The target is an antibiotic biosynthesis monooxygenase from Eubacteriales, or possibly one domain of it.

Target sequence: MITINVLLKVKAEKEQDYLAFLDDMVQKSRQDDGCLFYDHFRNVKHHNEYIIVENWADDESVEKHNQTTHLKTFLEKIPAYLEEEIVLKISRS

The binder is a nanobody, numbered sequentially along its chain.

Starting sequence: QVQLVESGGGLVQAGGSLRLSCAASGRTSSIAAMGWFRQAPGKEREFVAAIIWYWGLTYYADSVKGRFTISRDNAKNTVYLQMNSLKPEDTAVYYCAAAEEQRLRSFPPEYFDYWGQGTQVTVSS

Predicted starting complex, target first:
């Protein structure tokens, strides 16, 4: 099982557009083969900070997800919403 | 602990090619990125190239774009640096590095948790 955590710090003036963009990304990603969990959460104490939590069955499932249009679009567009660059953490179990 | 072992360095004529390899061993399961840095005598260590492991995104220093290609072999936990059209200014010790946590477009040496011992690349004129 592959666990991916994506940490995001969002520009306050862009937050509504960001949330709509992320909702679309989450819905599409949940349908990808081998997706075991995919959801988006907000930090209760720092309201512009978010995390995407992802669980994938194996490396092959992640590779297929990486080739999808919705992930490619996410990686292309997400910097415009952020105060700081994405932080990525990965683990295997 | 993660151990990184570089290989493939050597002496090459200007315009030539070399391929560097970096094999990762130990607790490699949490590596988020791997990359290459280089250090010439009397200079600071500088970023060369990186790959974000799961997303396959590659990044290059401007000085090597179009000449160097970073790639990975996930099954072997190995990254490669294909260096083409080598110039004398590419002469340096090349270091492999790995990070458990990675900013997507920022690669200062401080963000890398593990380092190889380096391999010498010398480009003669």
């Amino acid at each position: 099982m592959i666990t991916i955590n994506v940490l995001l710090k969002v520009k306050a003036e862009k937050e509504q557009d960001y949330l709509a963009f992320l909702d679309d990304m989450v819905q599409k990603s949940r349908q990808d083969d081998g997706c075991l969990f995919y959801d988006h959460f907000r930090n209760v104490k720092h309201h512009n900070e978010y995390i995407i939590v992802e669980n994938w069955a194996d490396d092959e499932s992640v590779e297929k997800h990486n080739q999808t249009t919705h992930l490619k679009t996410f990686l292309e567009k997400i910097p415009a919403y952020l105060e700081e660059e994405i932080v990525l953490k990965i683990s295997r179990s | 602990q993660v151990q990184l072992v570089e290989s493939g360095g050597g002496l090459v004529q200007a315009g030539g090619s070399l391929r560097l390899s970096c094999a990762a061993s130990g607790r490699t399961s949490s590596i988020a990125a791997m990359g290459w840095f280089r250090q010439a005598p009397g200079k600071e260590r500088e970023f060369v190239a990186a790959i974000i492991w799961y997303w396959g995104l590659t990044y290059y220093a401007d000085s090597v774009k179009g000449r160097f290609t970073i790639s990975r072999d996930n099954a072997k936990n190995t990254v490669y640096l294909q260096m083409n059209s080598l110039k004398p200014e590419d002469t340096a010790v090349y270091y492999c590095a790995a990070a458990e946590e990675q900013r997507l477009r920022s690669f200062p040496p401080e963000y890398f948790d593990y380092w190889g011992q380096g391999t010498q690349v010398t480009v003669s004129s």

The site combines helical residues of the target, including V62, N66, L71 and L75, with strand residues such as I2, I4 and the run from V87 to R92, preceded by loop residues E85 and I86. All structures and binding outcomes here are predictions, untested by experiment. Substitutions are in the binder, and each round is compared with the working design, the best so far.

## Round 1: I31T+W55Y+R105S+P108N

These substitutions span all three CDR loops of the starting design, which has no reliable pose from which to read contacts. The variant is expected to be a stronger binder and becomes the working design.

Y55 lies against target L71, L75 and L88, a hydrophobic setting suited to an aromatic ring, and makes a backbone hydrogen bond to N66. S105 grazes target E85, while T31 and N108 have no lasting contact. Y55 is the most visible contributor, but no substitution is isolated.

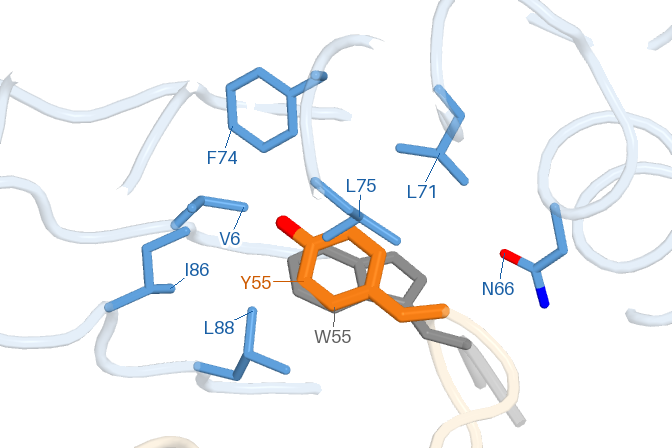
W55Y near target L71, L75 and L88, with the old side chain gray, the new one orange and target residues blue. The close-ups each come from a single predicted structure, whose polar contacts are dashed; some don't hold up in repeat predictions, and the text doesn't count them.

## Round 2: L104W

L104, in CDR3, rests on target I86, and their backbones are hydrogen bonded. The substitution is predicted to impair binding and is dropped.

No dependable pose remains. Tryptophan is hydrophobic too, but may be too bulky to let the backbones stay paired.

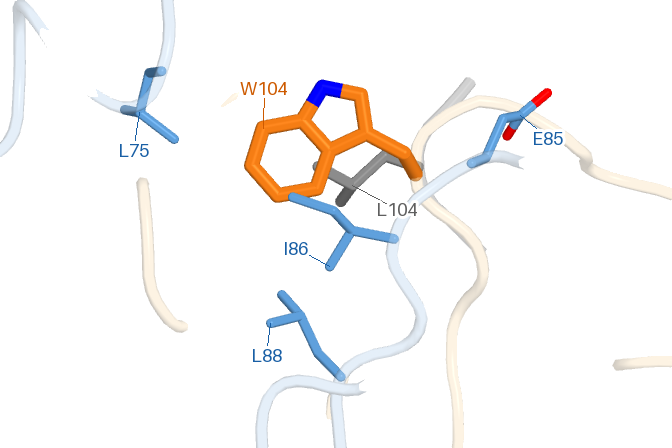
L104W beside target L75, E85, I86 and L88.

## Round 3: Q102K

Q102, in CDR3, forms a main-chain hydrogen bond with target L88. The calculation is essentially indifferent to lysine, so glutamine stays.

K102 makes the same bond, probably because a contact between backbones asks little of the side chain.

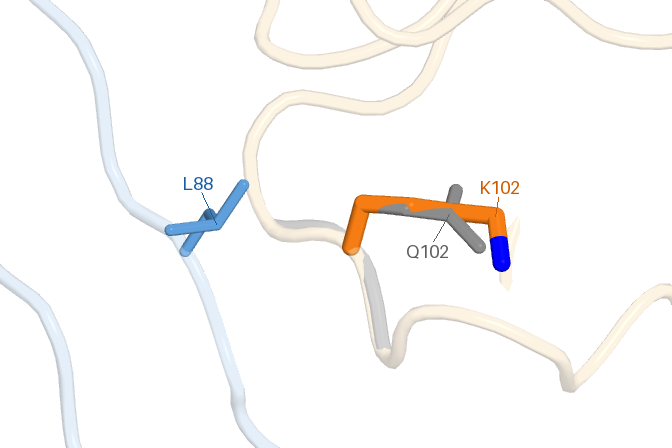
Q102K beside target L88.

## Round 4: Y55K

Y55, in CDR2, contacts target L71, L75 and L88, with a backbone hydrogen bond to N66. Lysine is strongly disfavored by the calculation and is not kept.

The model no longer places the binder with confidence. Lysine probably offers the leucines less packing surface and brings a charge that is costly to bury.

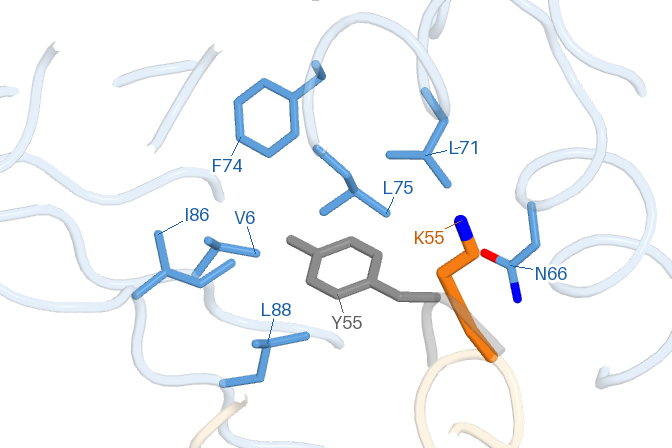
Y55K among target N66, L71, L75 and L88.

## Round 5: A32S+Y55D

A32, in CDR1, sits against target I90, and Y55 against the three target leucines. The pair is computed to be unfavorable and is set aside.

The pose becomes uncertain. Both substitutions put polar groups against hydrocarbon. Aspartate is the likelier culprit given the lysine result, though serine may contribute.

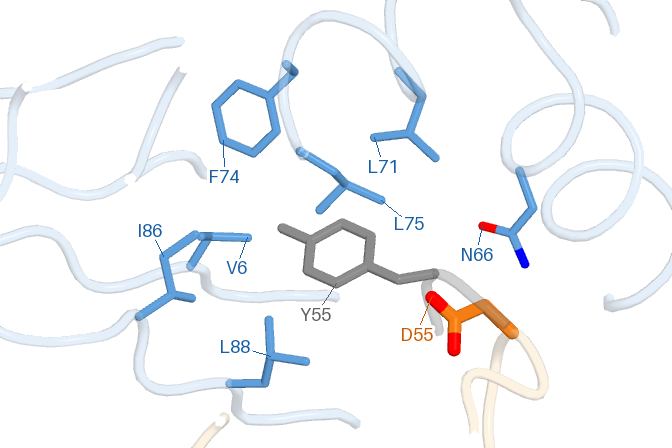
Y55D near target L71, L75 and L88, with the variant laid onto the earlier design's pose.

## Round 6: S30A+W53L+Y54D+G56S

S30 and G56 only brush target I90 and N66, respectively. W53 covers target I2, D59, V62, I90 and R92. Y54 meets target I4, E54, V62, H65 and L88, hydrogen bonding to E54 and H65. This variant is expected to be a weaker binder and is discarded.

It has no trustworthy pose. Losing two well-embedded rings is a plausible cause, as is placing aspartate near target E54, but the effects cannot be separated.

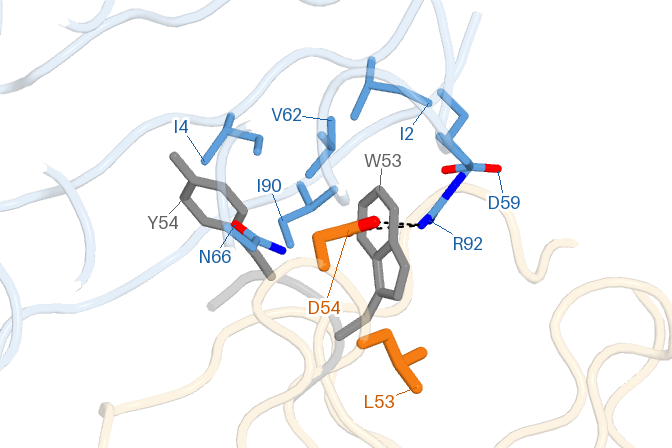
Y54D and W53L near target I2, I4, V62, I90 and R92.

## Round 7: S29D

S29, in CDR1, lies against target R92. Predicted binding is about the same with aspartate, and serine is retained.

D29 also touches R92, but no salt bridge appears. Opposite charges at close range evidently do not guarantee a gain.

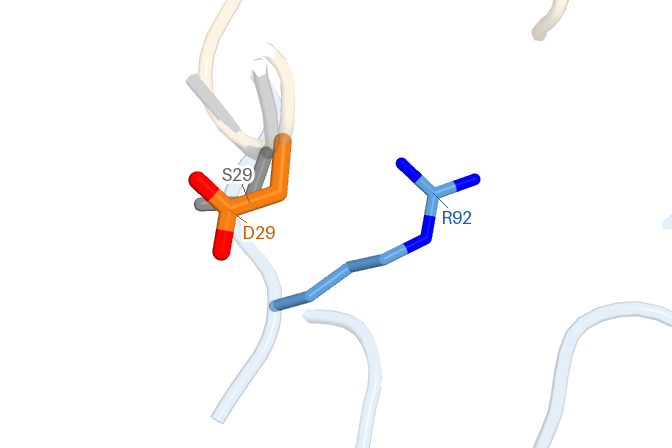
S29D beside target R92.

## Round 8: A99S

A99, in CDR3, has no persistent contact with the target. Serine is predicted to improve binding and joins the working design.

S99 makes no steady contact either. Elsewhere, S105 gains a hydrogen bond to target E85, and A32 loses its packing on target I90. An effect on the shape of CDR3 is possible, but the contacts do not establish a cause.

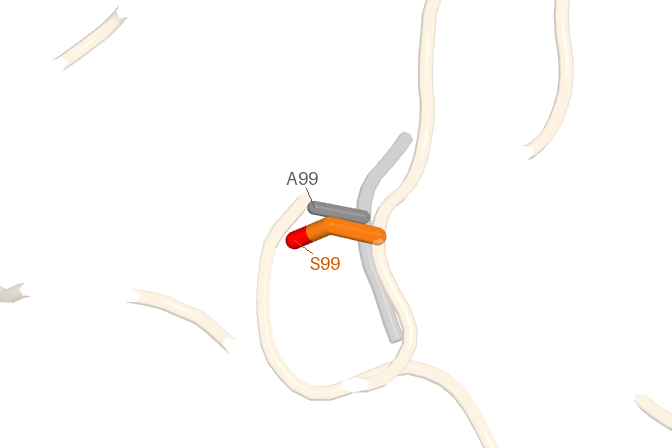
A99S, with no target residue close enough to be drawn.

## Round 9: W53L+Q102E

W53 spans target I2, D59, V62, I90 and R92 and now has a backbone hydrogen bond to N66. Q102 pairs with the backbone of target L88. The combination is computed to be highly unfavorable and is rejected.

No reliable pose is found. Shrinking the tryptophan removes much packing surface, although this round alone cannot apportion the loss.

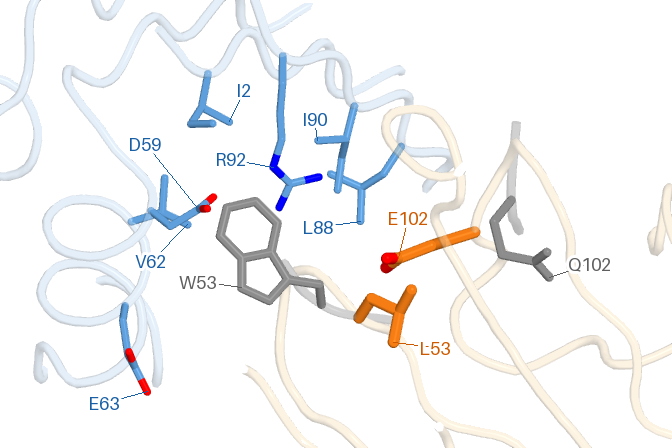
W53L and Q102E near target I2, V62, L88, I90 and R92.

## Round 10: W53L

The same tryptophan, with its contacts from target I2 to R92, is now replaced alone. The calculation disfavors the change, and W53 stays.

L53 holds no steady contact, suggesting that leucine cannot span the surface the ring covers. A32 and Y54 pick up target I90, and Y54 gains a backbone hydrogen bond to N66. Y55 loses its own bond to N66, and L104 leaves target L88. The penalty is milder than in round 9, so Q102E appears to add to it in that setting.

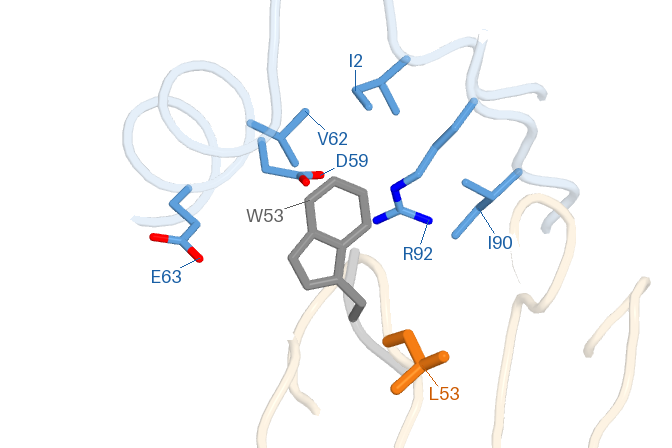
W53L near target I2, D59, V62, I90 and R92.

## Round 11: I52G+Q102E

I52, in CDR2, makes only glancing contact with target L88, whose backbone bonds to Q102. The pair is favored by the calculation, and both are carried forward.

G52 has no lasting contact, while E102 keeps the main-chain bond and also packs against L88. A32 regains target I90, and backbone hydrogen bonds form from Y54 to target N66 and from L104 to target E85. Lost are the W53 bond to N66 and the packing of S29 on target R92 and Y54 on target H65. Glycine may give the loops room to settle, but neither substitution can be credited alone.

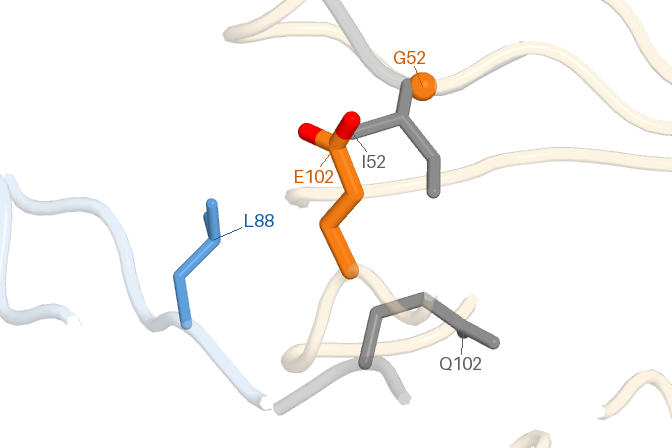
Q102E and I52G beside target L88.

## Round 12: Y54K+E102W

Y54 packs against target I4, E54, V62 and L88, with hydrogen bonds to E54, H65 and, through backbone, N66. E102 bonds to and rests on target L88. The variant is expected to be a much weaker binder and is dropped.

Its placement is uncertain. Lysine could in principle pair with target E54, but lacks tyrosine's combination of ring and hydroxyl. The bulk of W102 may also interfere.

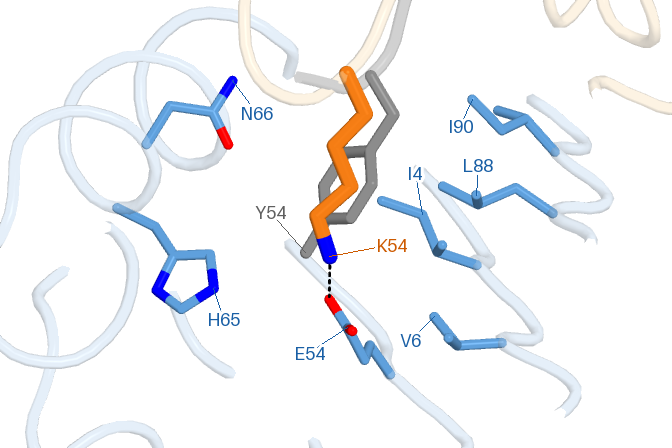
Y54K near target I4, E54, H65, N66 and L88.

## Round 13: S29N

S29 now only skims target I90, S91 and R92. Asparagine is computed to be favorable and enters the working design.

N29 hydrogen bonds with target R92, including a link between their main chains, and T31 gains a backbone hydrogen bond to R92 as well. Since aspartate made no difference in an earlier design, the benefit may lie in how asparagine positions CDR1 along the strand.

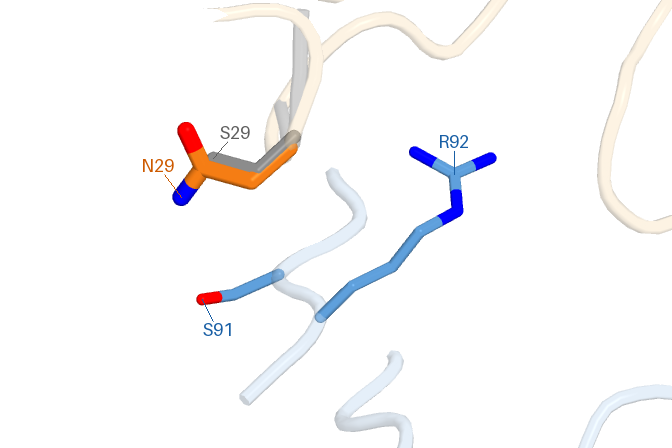
S29N beside target S91 and R92.

## Round 14: R103Y

R103, in CDR3, lies against target E85 and V87 and forms a salt bridge with E85. Tyrosine is predicted to impair binding severely, so arginine remains.

Y103 packs on target V87 and K89, but the salt bridge is gone. So are the L104 backbone bond to E85, the main-chain link from N29 to target R92 and the T31 bond to R92. The charge pair may help hold the binder in register along the whole strand.

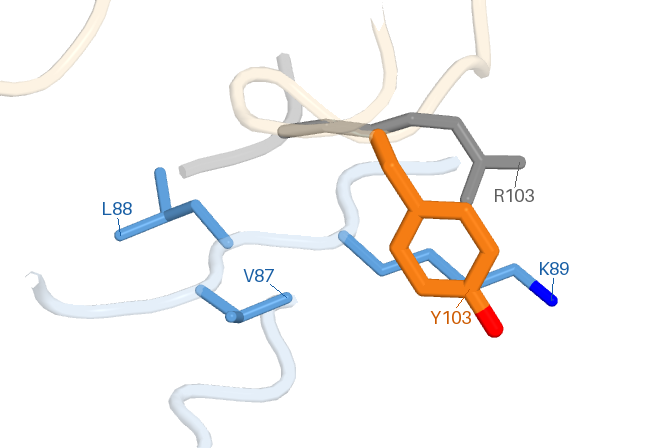
R103Y near target V87, L88 and K89, with the old binder laid onto the new pose.

## Round 15: S30D

S30 lightly touches target I90 and R92. With aspartate, the design is expected to be a weaker binder, and the change is not kept.

D30 merely grazes target I90, S91 and R92. N29 trades its main-chain link with R92 for simple packing, and T31 loses its bond to R92. Aspartate seems to disturb the loop without gaining a salt bridge.

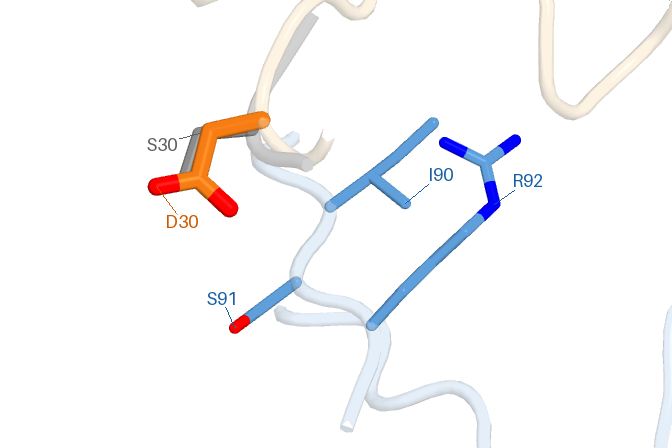
S30D near target I90, S91 and R92.

## Round 16: N29S+Y55W

Both positions return to their starting residues. N29 hydrogen bonds with target R92, and Y55 rests on target L71, L75 and L88. The calculation strongly disfavors the pair, and the working design stands.

S29 keeps only the main-chain link to R92, and T31 loses its bond there. W55 retains the leucines and adds target I86, while Y54 regains packing on target H65. More contacts thus need not mean better predicted binding. Undoing round 13 probably explains part of the loss, and the larger ring may fit less well.

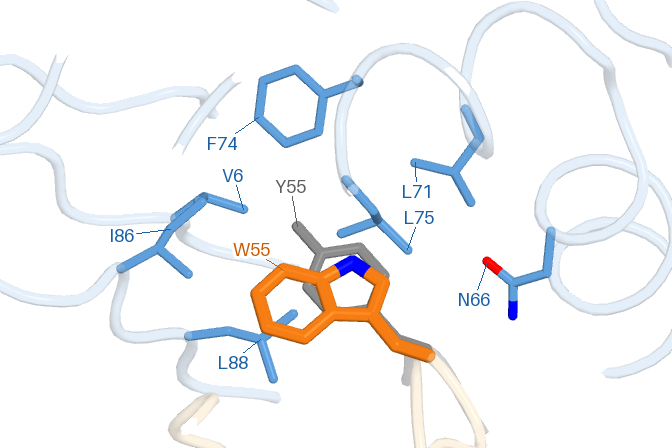
Y55W among target L71, L75, I86 and L88.

## Round 17: R103T

R103 again starts out packed on target E85 and V87 and salt-bridged to E85. Threonine is computed to be very unfavorable and is rejected.

T103 touches only V87. L104 and S105 lose backbone hydrogen bonds to E85, and N29 loses its main-chain link with target R92. Large and small neutral replacements both fare poorly, which points to arginine's charge and reach.

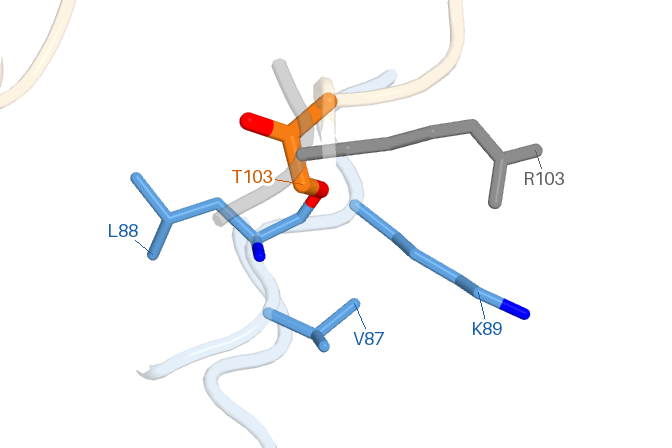
R103T near target V87, L88 and K89, with the old binder laid onto the new pose.

## The resulting design

The best design is that of round 13, carrying S29N+I31T+I52G+W55Y+A99S+Q102E+R105S+P108N. It is expected to be a far stronger binder than the start, though its modelled interface is only moderately confident.

Final sequence: QVQLVESGGGLVQAGGSLRLSCAASGRTNSTAAMGWFRQAPGKEREFVAAIGWYYGLTYYADSVKGRFTISRDNAKNTVYLQMNSLKPEDTAVYYCAASEEERLSSFNPEYFDYWGQGTQVTVSS

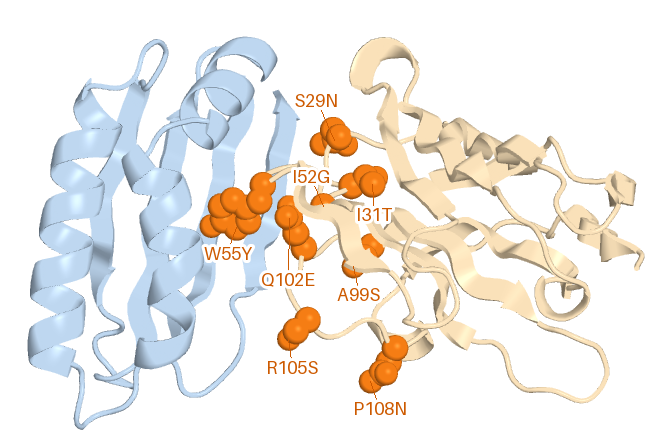
The final complex, with the target pale blue, the binder pale orange and side chains that differ from the start as orange spheres.

## What the target asks of a binder

The predictions favor three aromatic residues in CDR2. Position 53 suits a broad tryptophan against target I2, I90 and R92. Position 54 suits tyrosine, packed on target I4, V62 and L88 and hydrogen bonded to target E54 and W56, though it is never varied alone. Position 55 suits tyrosine against target L71, L75 and L88.

In CDR3, they favor backbone pairing of position 102 with target L88, leucine at 104 against target I86, and especially arginine at 103 opposite target E85. In the final model, S105 and S106 also hydrogen bond to E85, and E101, which is never varied, forms a salt bridge with target K89. In CDR1, asparagine at 29 is preferred, joining T31 in bonding to target R92 while A32 rests on target I90.

The calculations argue against leucine at 53, tryptophan at 104, aspartate at 30 and neutral replacements for R103. Every variant that puts a charge at 54 or 55 is also disfavored.